Q: The target is [ribosomal protein bS18]-alanine N-acetyltransferase from Aerococcus.

Target sequence: MPHIARDWLERGLASPRLYLFLLLDEKQVVLAAATFQLLADEGELLHFAVSPQRRRQGLGAFLLTQALVYLEEQGLARCFLEVRAHNIPAQALYESQRFKCIDQRENYYQDNHEDAKVYLWERSTSDNNIGN

Starting minibinder: MPRVDASKYLAVVYEFEEDEDEPRLRVYAWRAGEPPEPLDRESAKRYGLQAIELMKGSVIAEVFRELFRRGFIEQ

Predicted starting complex, target first:
């Protein structure tokens, strides 16, 4: 969070918009959460979590689908995230949501010098279907 | 591969936009396949949501800290 706040303050751009998405069951229990920060038409997925007792039930993919559809209607054109290179399940989840790996940053994480992969989601430009 | 029954789940978004004069917090809720609906006192009753208040922007920070403290937030 600190580096993102520094970036937009230094650029003097419009105020960022902050989004907290929650997925609730019928008993109002929070099952998953995601936070995004948008500046103009670009955004970053800052945090993403699924309840430990409910992981691997498709709830993460479901929440991300709902969030990205909503944010696209709010003008989101591109969304970035960073993830540990060894976190294969998270990478698979993001790829299932049309995120694509665009970069790998060496020794990004200070605790163990693990690389980060940078992923990008882009809004559909419509009629990009080659076979149609 | 698990299948999610969309009718069982409610999505809620807290949207915070900082403004020099008056910060804004908007809250919307929806079931999958339905349009987002503003969450006010009347619509909250229809969803059975007693604890979701129309809140000041500082509440987003508090919810975020709570999710982190409980281990729900990871990168």
């Amino acid at each position: 969070m600190p580096h993102i706040a520094r970036d937009w303050l230094e650029r003097g751009l419009a105020s960022p918009r902050l989004y907290l998405f929650l997925l609730l069951d019928e008993k109002q229990v929070v099952l998953a959460a995601a936070t995004f920060q948008l500046l103009a038409d670009e955004g970053e997925l800052l945090h993403f979590a699924v309840s430990p007792q409910r992981r691997r039930q498709g709830l993460g993919a479901f929440l991300l689908t709902q969030a990205l559809v909503y944010l696209e209607e709010q003008g989101l054109a591109r969304c970035f995230l960073e993830v540990r290179a060894h976190n294969i399940p998270a990478q698979a989840l993001y790829e299932s949501q049309r995120f694509k790996c665009i970069d790998q940053r060496e020794n990004y994480y200070q605790d163990n010098h693990e690389d980060a992969k940078v992923y990008l989601w882009e809004r559909s430009t419509s009629d990009n279907n080659i076979g149609n | 591969m698990p299948r999610v029954d969309a009718s069982k789940y409610l999505a809620v978004v807290y949207e915070f936009e900082e403004d020099e004069d008056e910060p804004r917090l908007r809250v919307y809720a929806w079931r999958a396949g339905e349009p987002p609906e503003p969450l006010d006192r009347e619509s909250a009753k229809r969803y059975g949501l007693q604890a979701i208040e129309l809140m000041k922007g500082s509440v987003i920070a508090e919810v975020f800290r709570e999710l982190f403290r409980r281990g729900f937030i990871e990168q």

All structures and outcomes here are computed predictions, with no binding measurements behind them.

The first trial is P2N+V63L. The binder's loop residue P2 rests against target Q57, and its V63, in helix 2, against target L20. What happens?

A: Predicted binding is about the same, so the starting design remains the parent sequence. The pose shifts, and neither new residue holds a steady contact. Binder F64 takes over target L20, which may compensate.

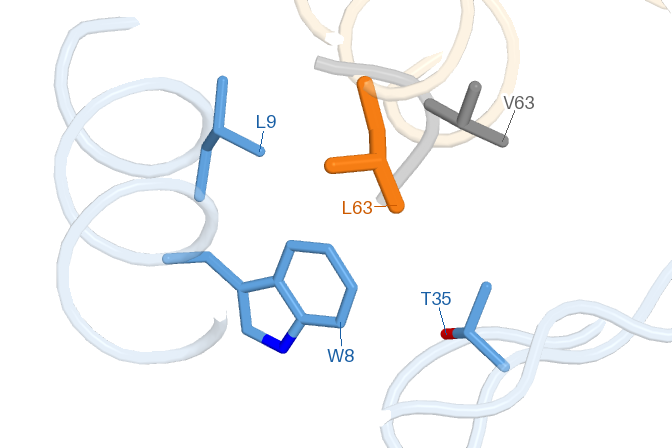
V63L near target W8, L9 and T35, with the old binder overlaid on the new pose and the old side chain gray, the new orange and target residues blue. Throughout, dashed lines are the polar contacts of just the one model drawn; the text counts only contacts that most of the models share.

Q: What about V12R+F16V, in strand 1? Binder V12 and F16 form backbone hydrogen bonds with target L22 and L18, and lie against target L24 and L18, respectively.

A: This is a far poorer predicted binder, and it cannot be placed reliably on the target. A charge among leucines and the loss of a large ring probably undermine the strand pairing.

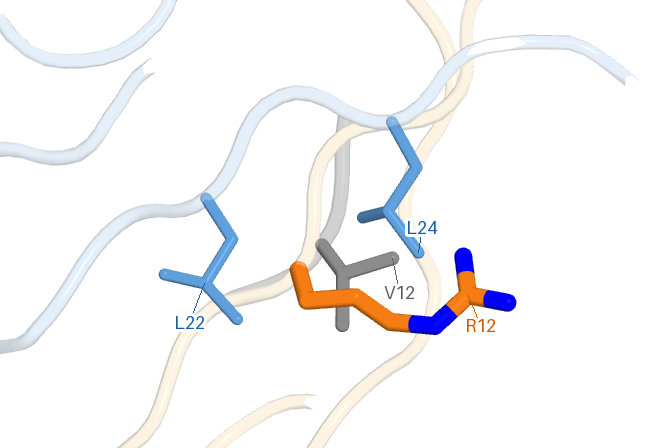
V12R with target L22 and L24.

Q: How does V4W+Y14N+E15F+L49Q fare? The binder's loop residue V4 touches target G58, L59 and F62. In strand 1, Y14 pairs with target L20 and covers L20 and L22, while E15 meets target Y19 and hydrogen-bonds to Y70. L49, in helix 1, grazes target L24 and Q28.

A: It comes out a poorer predicted binder. In a shifted pose, W4 meets target L23 and F62, F15 meets target L13 and L18, and Q49 has no steady partner. N14 loses the backbone pairing and only brushes target R17 to Y19. Uncovering the leucines may contribute to the decline.

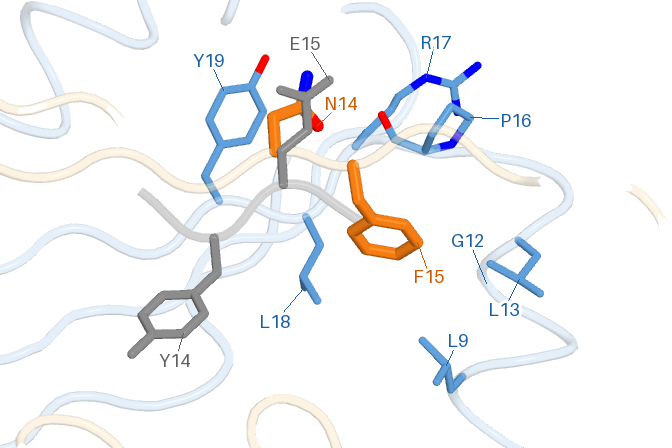
E15F and Y14N near target L13 and R17 to Y19, with the old binder overlaid on the new pose.

Q: K8N+Y9F alters the loop before strand 1. Binder K8 skims target L24 to E26, while Y9 sits among target L23, D25, L31, L59 and F62 and hydrogen-bonds to R54. What is the result?

A: The pair makes a much poorer predicted binder. N8 skims the same residues. F9 keeps the hydrophobic contacts but loses target D25 and R54, suggesting that the hydroxyl matters, though K8N could share the blame.

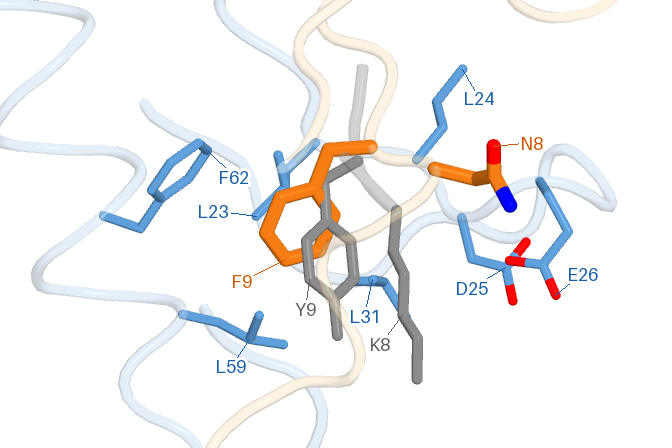
Y9F and K8N with target L23 to E26, L31, L59 and F62.

Q: And E15M+E17Q, in strand 1? Binder E15 contacts target Y19 and Y70, and E17 lies against target R17.

A: That is a far poorer predicted binder. M15 still touches target Y19, and Q17 target R17. The hydrogen bond to target Y70 goes, but it also goes harmlessly in the first trial, so the contacts explain little.

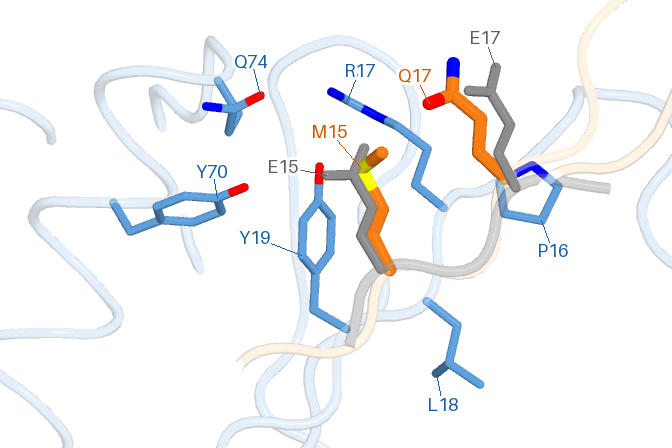
E15M and E17Q with target R17, Y19 and Y70.

Q: What does K8Q+Y14E do? Binder K8 lightly touches target L24 to E26, and Y14 covers target L20 and L22.

A: It yields a much poorer predicted binder. Q8 moves to target L31 and E14 to target Y19. The strand slips by one residue, so binder A11 and V13 now pair with target L22 and L20. Glutamate is probably ill suited to covering those leucines.

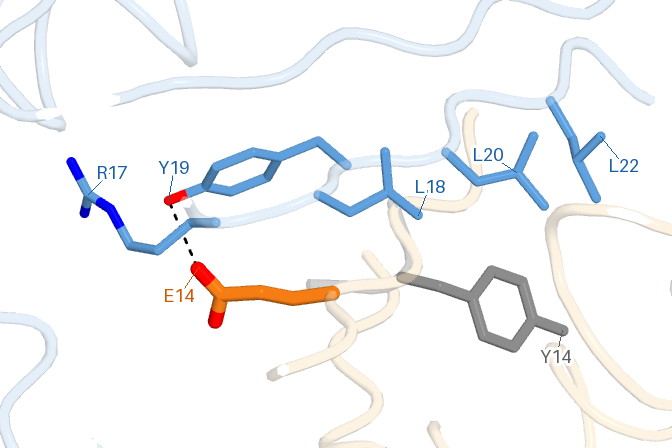
Y14E with target Y19, L20 and L22.

Q: In A6L+Y9E, the binder's loop residue A6 starts against target F62, and Y9 in the pocket around target L23, L31 and L59. How does that turn out?

A: The variant is a far poorer predicted binder, with no dependable placement. Burying a charge in that largely hydrophobic pocket is a likely cost, although the bulkier L6 may also interfere.

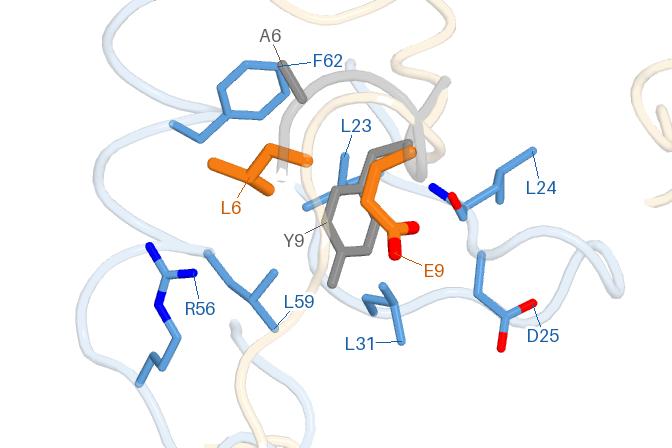
Y9E and A6L with target L23, L31, L59 and F62.

Q: What of Y9A+E15D? Binder Y9 fills that same pocket, and E15 reaches target Y19 and Y70.

A: Again the result is a far poorer predicted binder whose position is uncertain. Alanine would leave the pocket mostly empty, a plausible cause that cannot be separated from E15D.

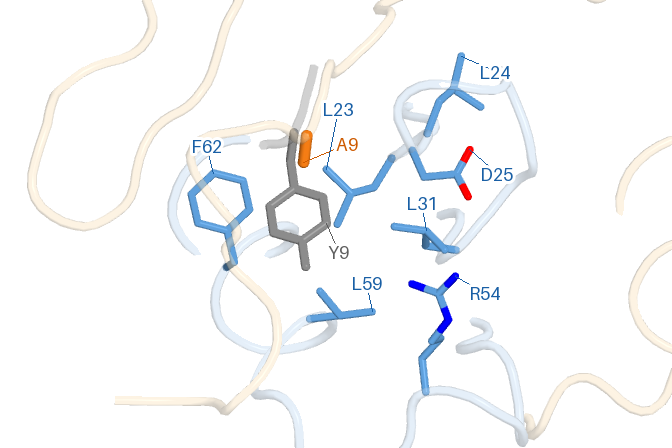
Y9A with target L23, L31, R54, L59 and F62.

Q: Next is E42A+I73L. Binder E42, in helix 1, has no regular partner on the target, and I73, in the tail loop, brushes target A49. What is the effect?

A: It is about as good a predicted binder as the parent sequence, which stays in place. A42 still has no steady contact, while L73 rests against target H47 and F48. Swapping similar hydrophobic side chains in the tail apparently counts for little.

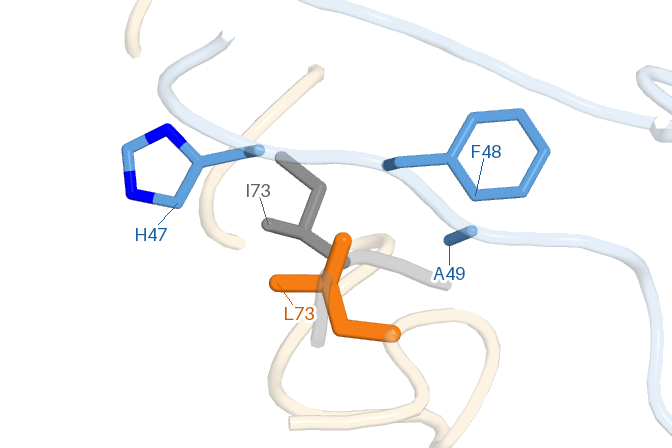
I73L with target H47, F48 and A49.

Q: How about E15W+Q50V+G71W+Q75W? Beyond E15's contacts with target Y19 and Y70, these touch only faintly: Q50 in helix 1 at target Q28, and G71 and Q75 in the tail at target R55 and H47.

A: Together they give a much poorer predicted binder, without a trustworthy pose. Three tryptophans may be hard to accommodate, but there are no contacts to confirm it.

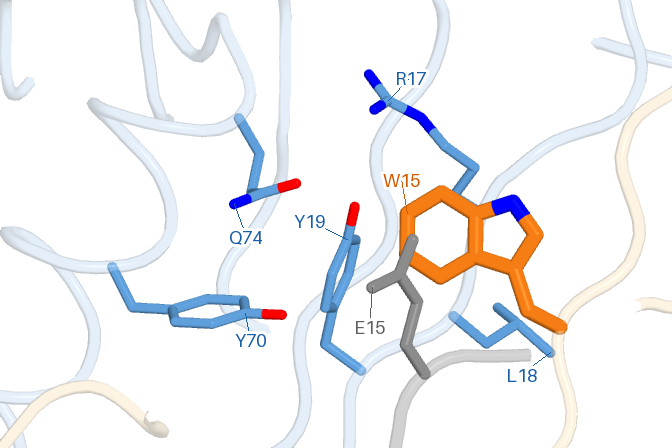
E15W near target R17, Y19 and Y70, with the variant overlaid on the parent's pose.

Q: Consider E15D+Y28F+I73V+E74L. Binder E15 contacts target Y19 and Y70, and Y28 in strand 2 grazes that Y70. In the tail, I73 brushes target A49 and E74 forms a salt bridge with target R55. What follows?

A: It is a poorer predicted binder. D15 keeps target Y19 and gains a salt bridge to R17, F28 settles against target Y70, and V73 stays marginal. L74 trades the bridge for contact with target H47. That loss may outweigh the gains, but no change is isolated.

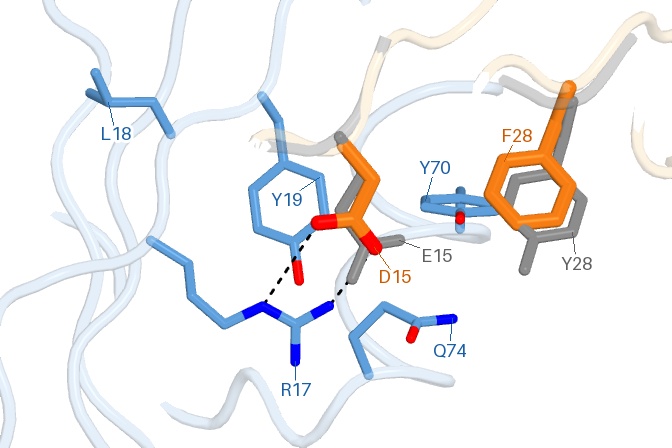
E15D and Y28F with target R17, Y19 and Y70.

Q: What happens with A11I+P23L? Binder A11, in strand 1, just reaches target L22 and L23, and P23, in strand 2, makes no lasting contact.

A: This is a better predicted binder, and it becomes the parent sequence. I11 lies against target F62 and Q66, while the binder's new L23 has no steady partner. Isoleucine may fill space beside the target helix, and replacing proline may steady strand 2, so either change could contribute.

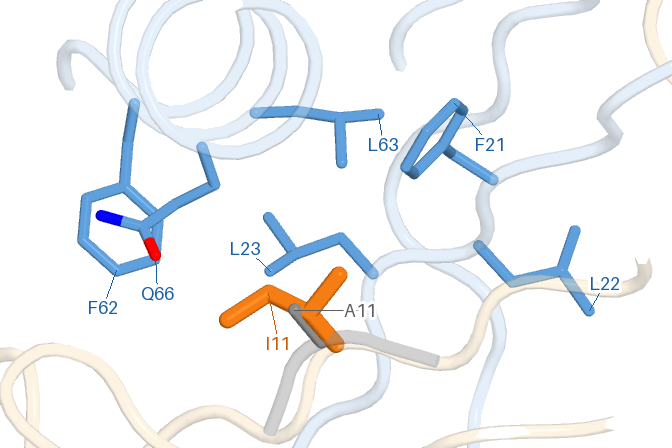
A11I with target L22, L23, F62 and Q66.

Q: On that parent comes E15H+E17F+E18V+A51V. In strand 1, binder E15 now hydrogen-bonds to target Y19, E17 rests on target R17, and E18 grazes target P16. A51, in helix 1, has no consistent contact. How does it do?

A: The changes make a better predicted binder, and all four are carried forward. H15 keeps the hydrogen bond, F17 only skims target R17, V18 meets target L13, and V51 reaches target L22 and V30. The pose shifts, bringing binder Y47 against target L24 and Q28. Added hydrophobic contact along helix 1 is a plausible reason, though no single change can be credited.

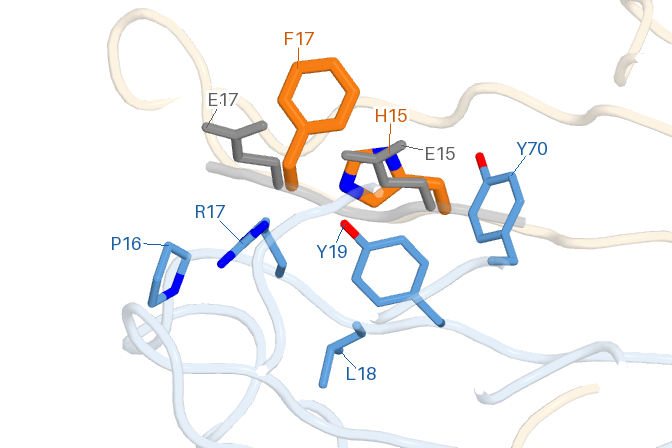
E15H and E17F with target R17, Y19 and Y70.

Q: And F17E+E62R? Binder F17 skims target R17, while E62, in helix 2, lightly touches target M1, P2 and A5.

A: The outcome is a far poorer predicted binder. E17 returns to target R17, and R62 holds no steady contact. The pose moves, and binder V18 and Y47 lose their new partners. Arginine may be unwelcome near the positive charges of the target's amino terminus and R6, but the restored glutamate could also be responsible.

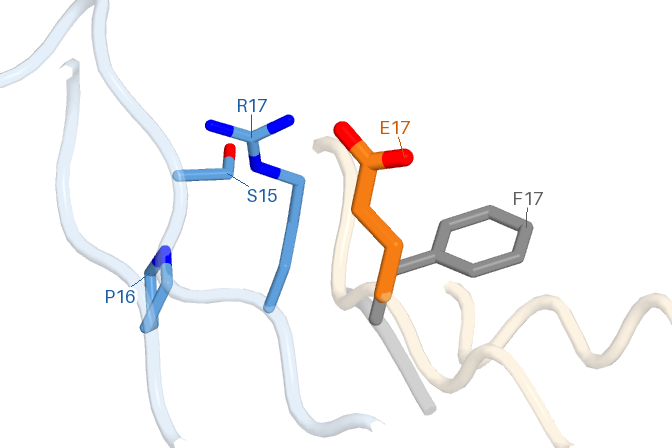
F17E with target S15, P16 and R17.

Q: In Y47F+V63I, binder Y47 in helix 1 sits against target L24 and Q28, and V63 in helix 2 now lies against target A5 and W8. What results?

A: A better predicted binder emerges and takes over as the parent sequence. Both new residues keep the same partners. Elsewhere, binder L23 gains target G12, binder V59 gains target I4, and binder R46 hydrogen-bonds to target Q28. The more hydrophobic side chains may seat the helices more snugly, though their own contacts do not show why.

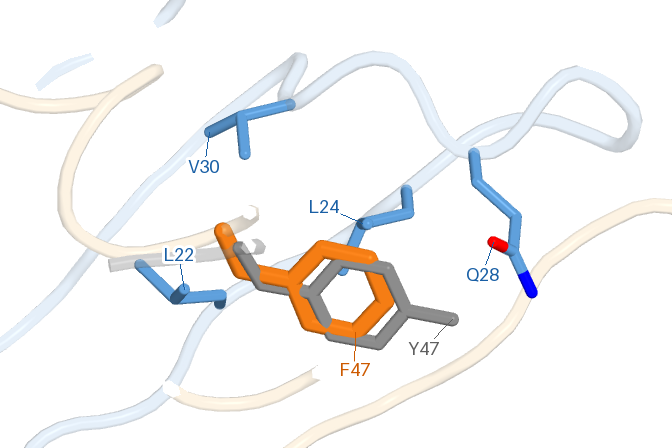
Y47F with target L22, L24, Q28 and V30.

Q: What about M1N+V18E? Binder M1, in the opening loop, has no stable contact, and V18 in strand 1 now rests on target P16.

A: That gives a much poorer predicted binder. N1 remains without a partner, and E18 only grazes target P16. The pose shifts, and binder R46 and Q50 lose their hydrogen bonds to target Q28. A charged side chain probably suits the proline's nonpolar ring less well than valine does, though M1N is not ruled out.

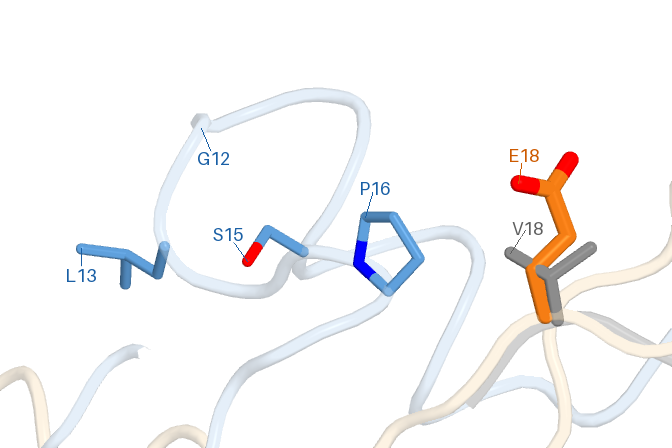
V18E with target G12, L13, S15 and P16.

Q: Which design is best overall?

A: It is the one carrying A11I+E15H+E17F+E18V+P23L+Y47F+A51V+V63I, a far better predicted binder than the start, with a confidently modelled interface.

Final sequence: MPRVDASKYLIVVYHFFVDEDELRLRVYAWRAGEPPEPLDRESAKRFGLQVIELMKGSVIAEIFRELFRRGFIEQ

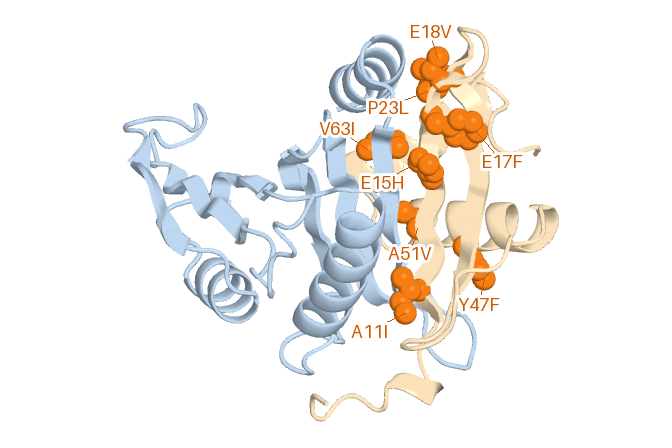
The whole final complex, with the target pale blue, the binder pale orange and the side chains that differ from the start as orange spheres.

Q: What does this target want from a binder?

A: The predictions favor a strand that extends the target's sheet, with binder L10, V12, Y14 and F16 pairing with target L24, L22, L20 and L18. Hydrophobic or aromatic side chains at binder positions 12, 14 and 16 cover those leucines. Tyrosine is preferred at binder position 9, in the pocket of target L23, L31, L59 and F62. Position 15 appears to suit a side chain that can hydrogen-bond to target Y19, such as histidine or glutamate.

Around that core, the favored design places binder I11 against target Q66, V18 against target P16, F47 and V51 over target L22, L24 and V30, and I63 against target A5 and W8. These arrive in combinations, so their separate worth is uncertain.

The predictions argue against replacing binder Y9, putting charged or small polar residues at binder positions 12 and 14, restoring glutamate at 17 or 18 once the pose has shifted, placing arginine at 62, or adding several tryptophans at once. Each of those cautions also rests on combined changes.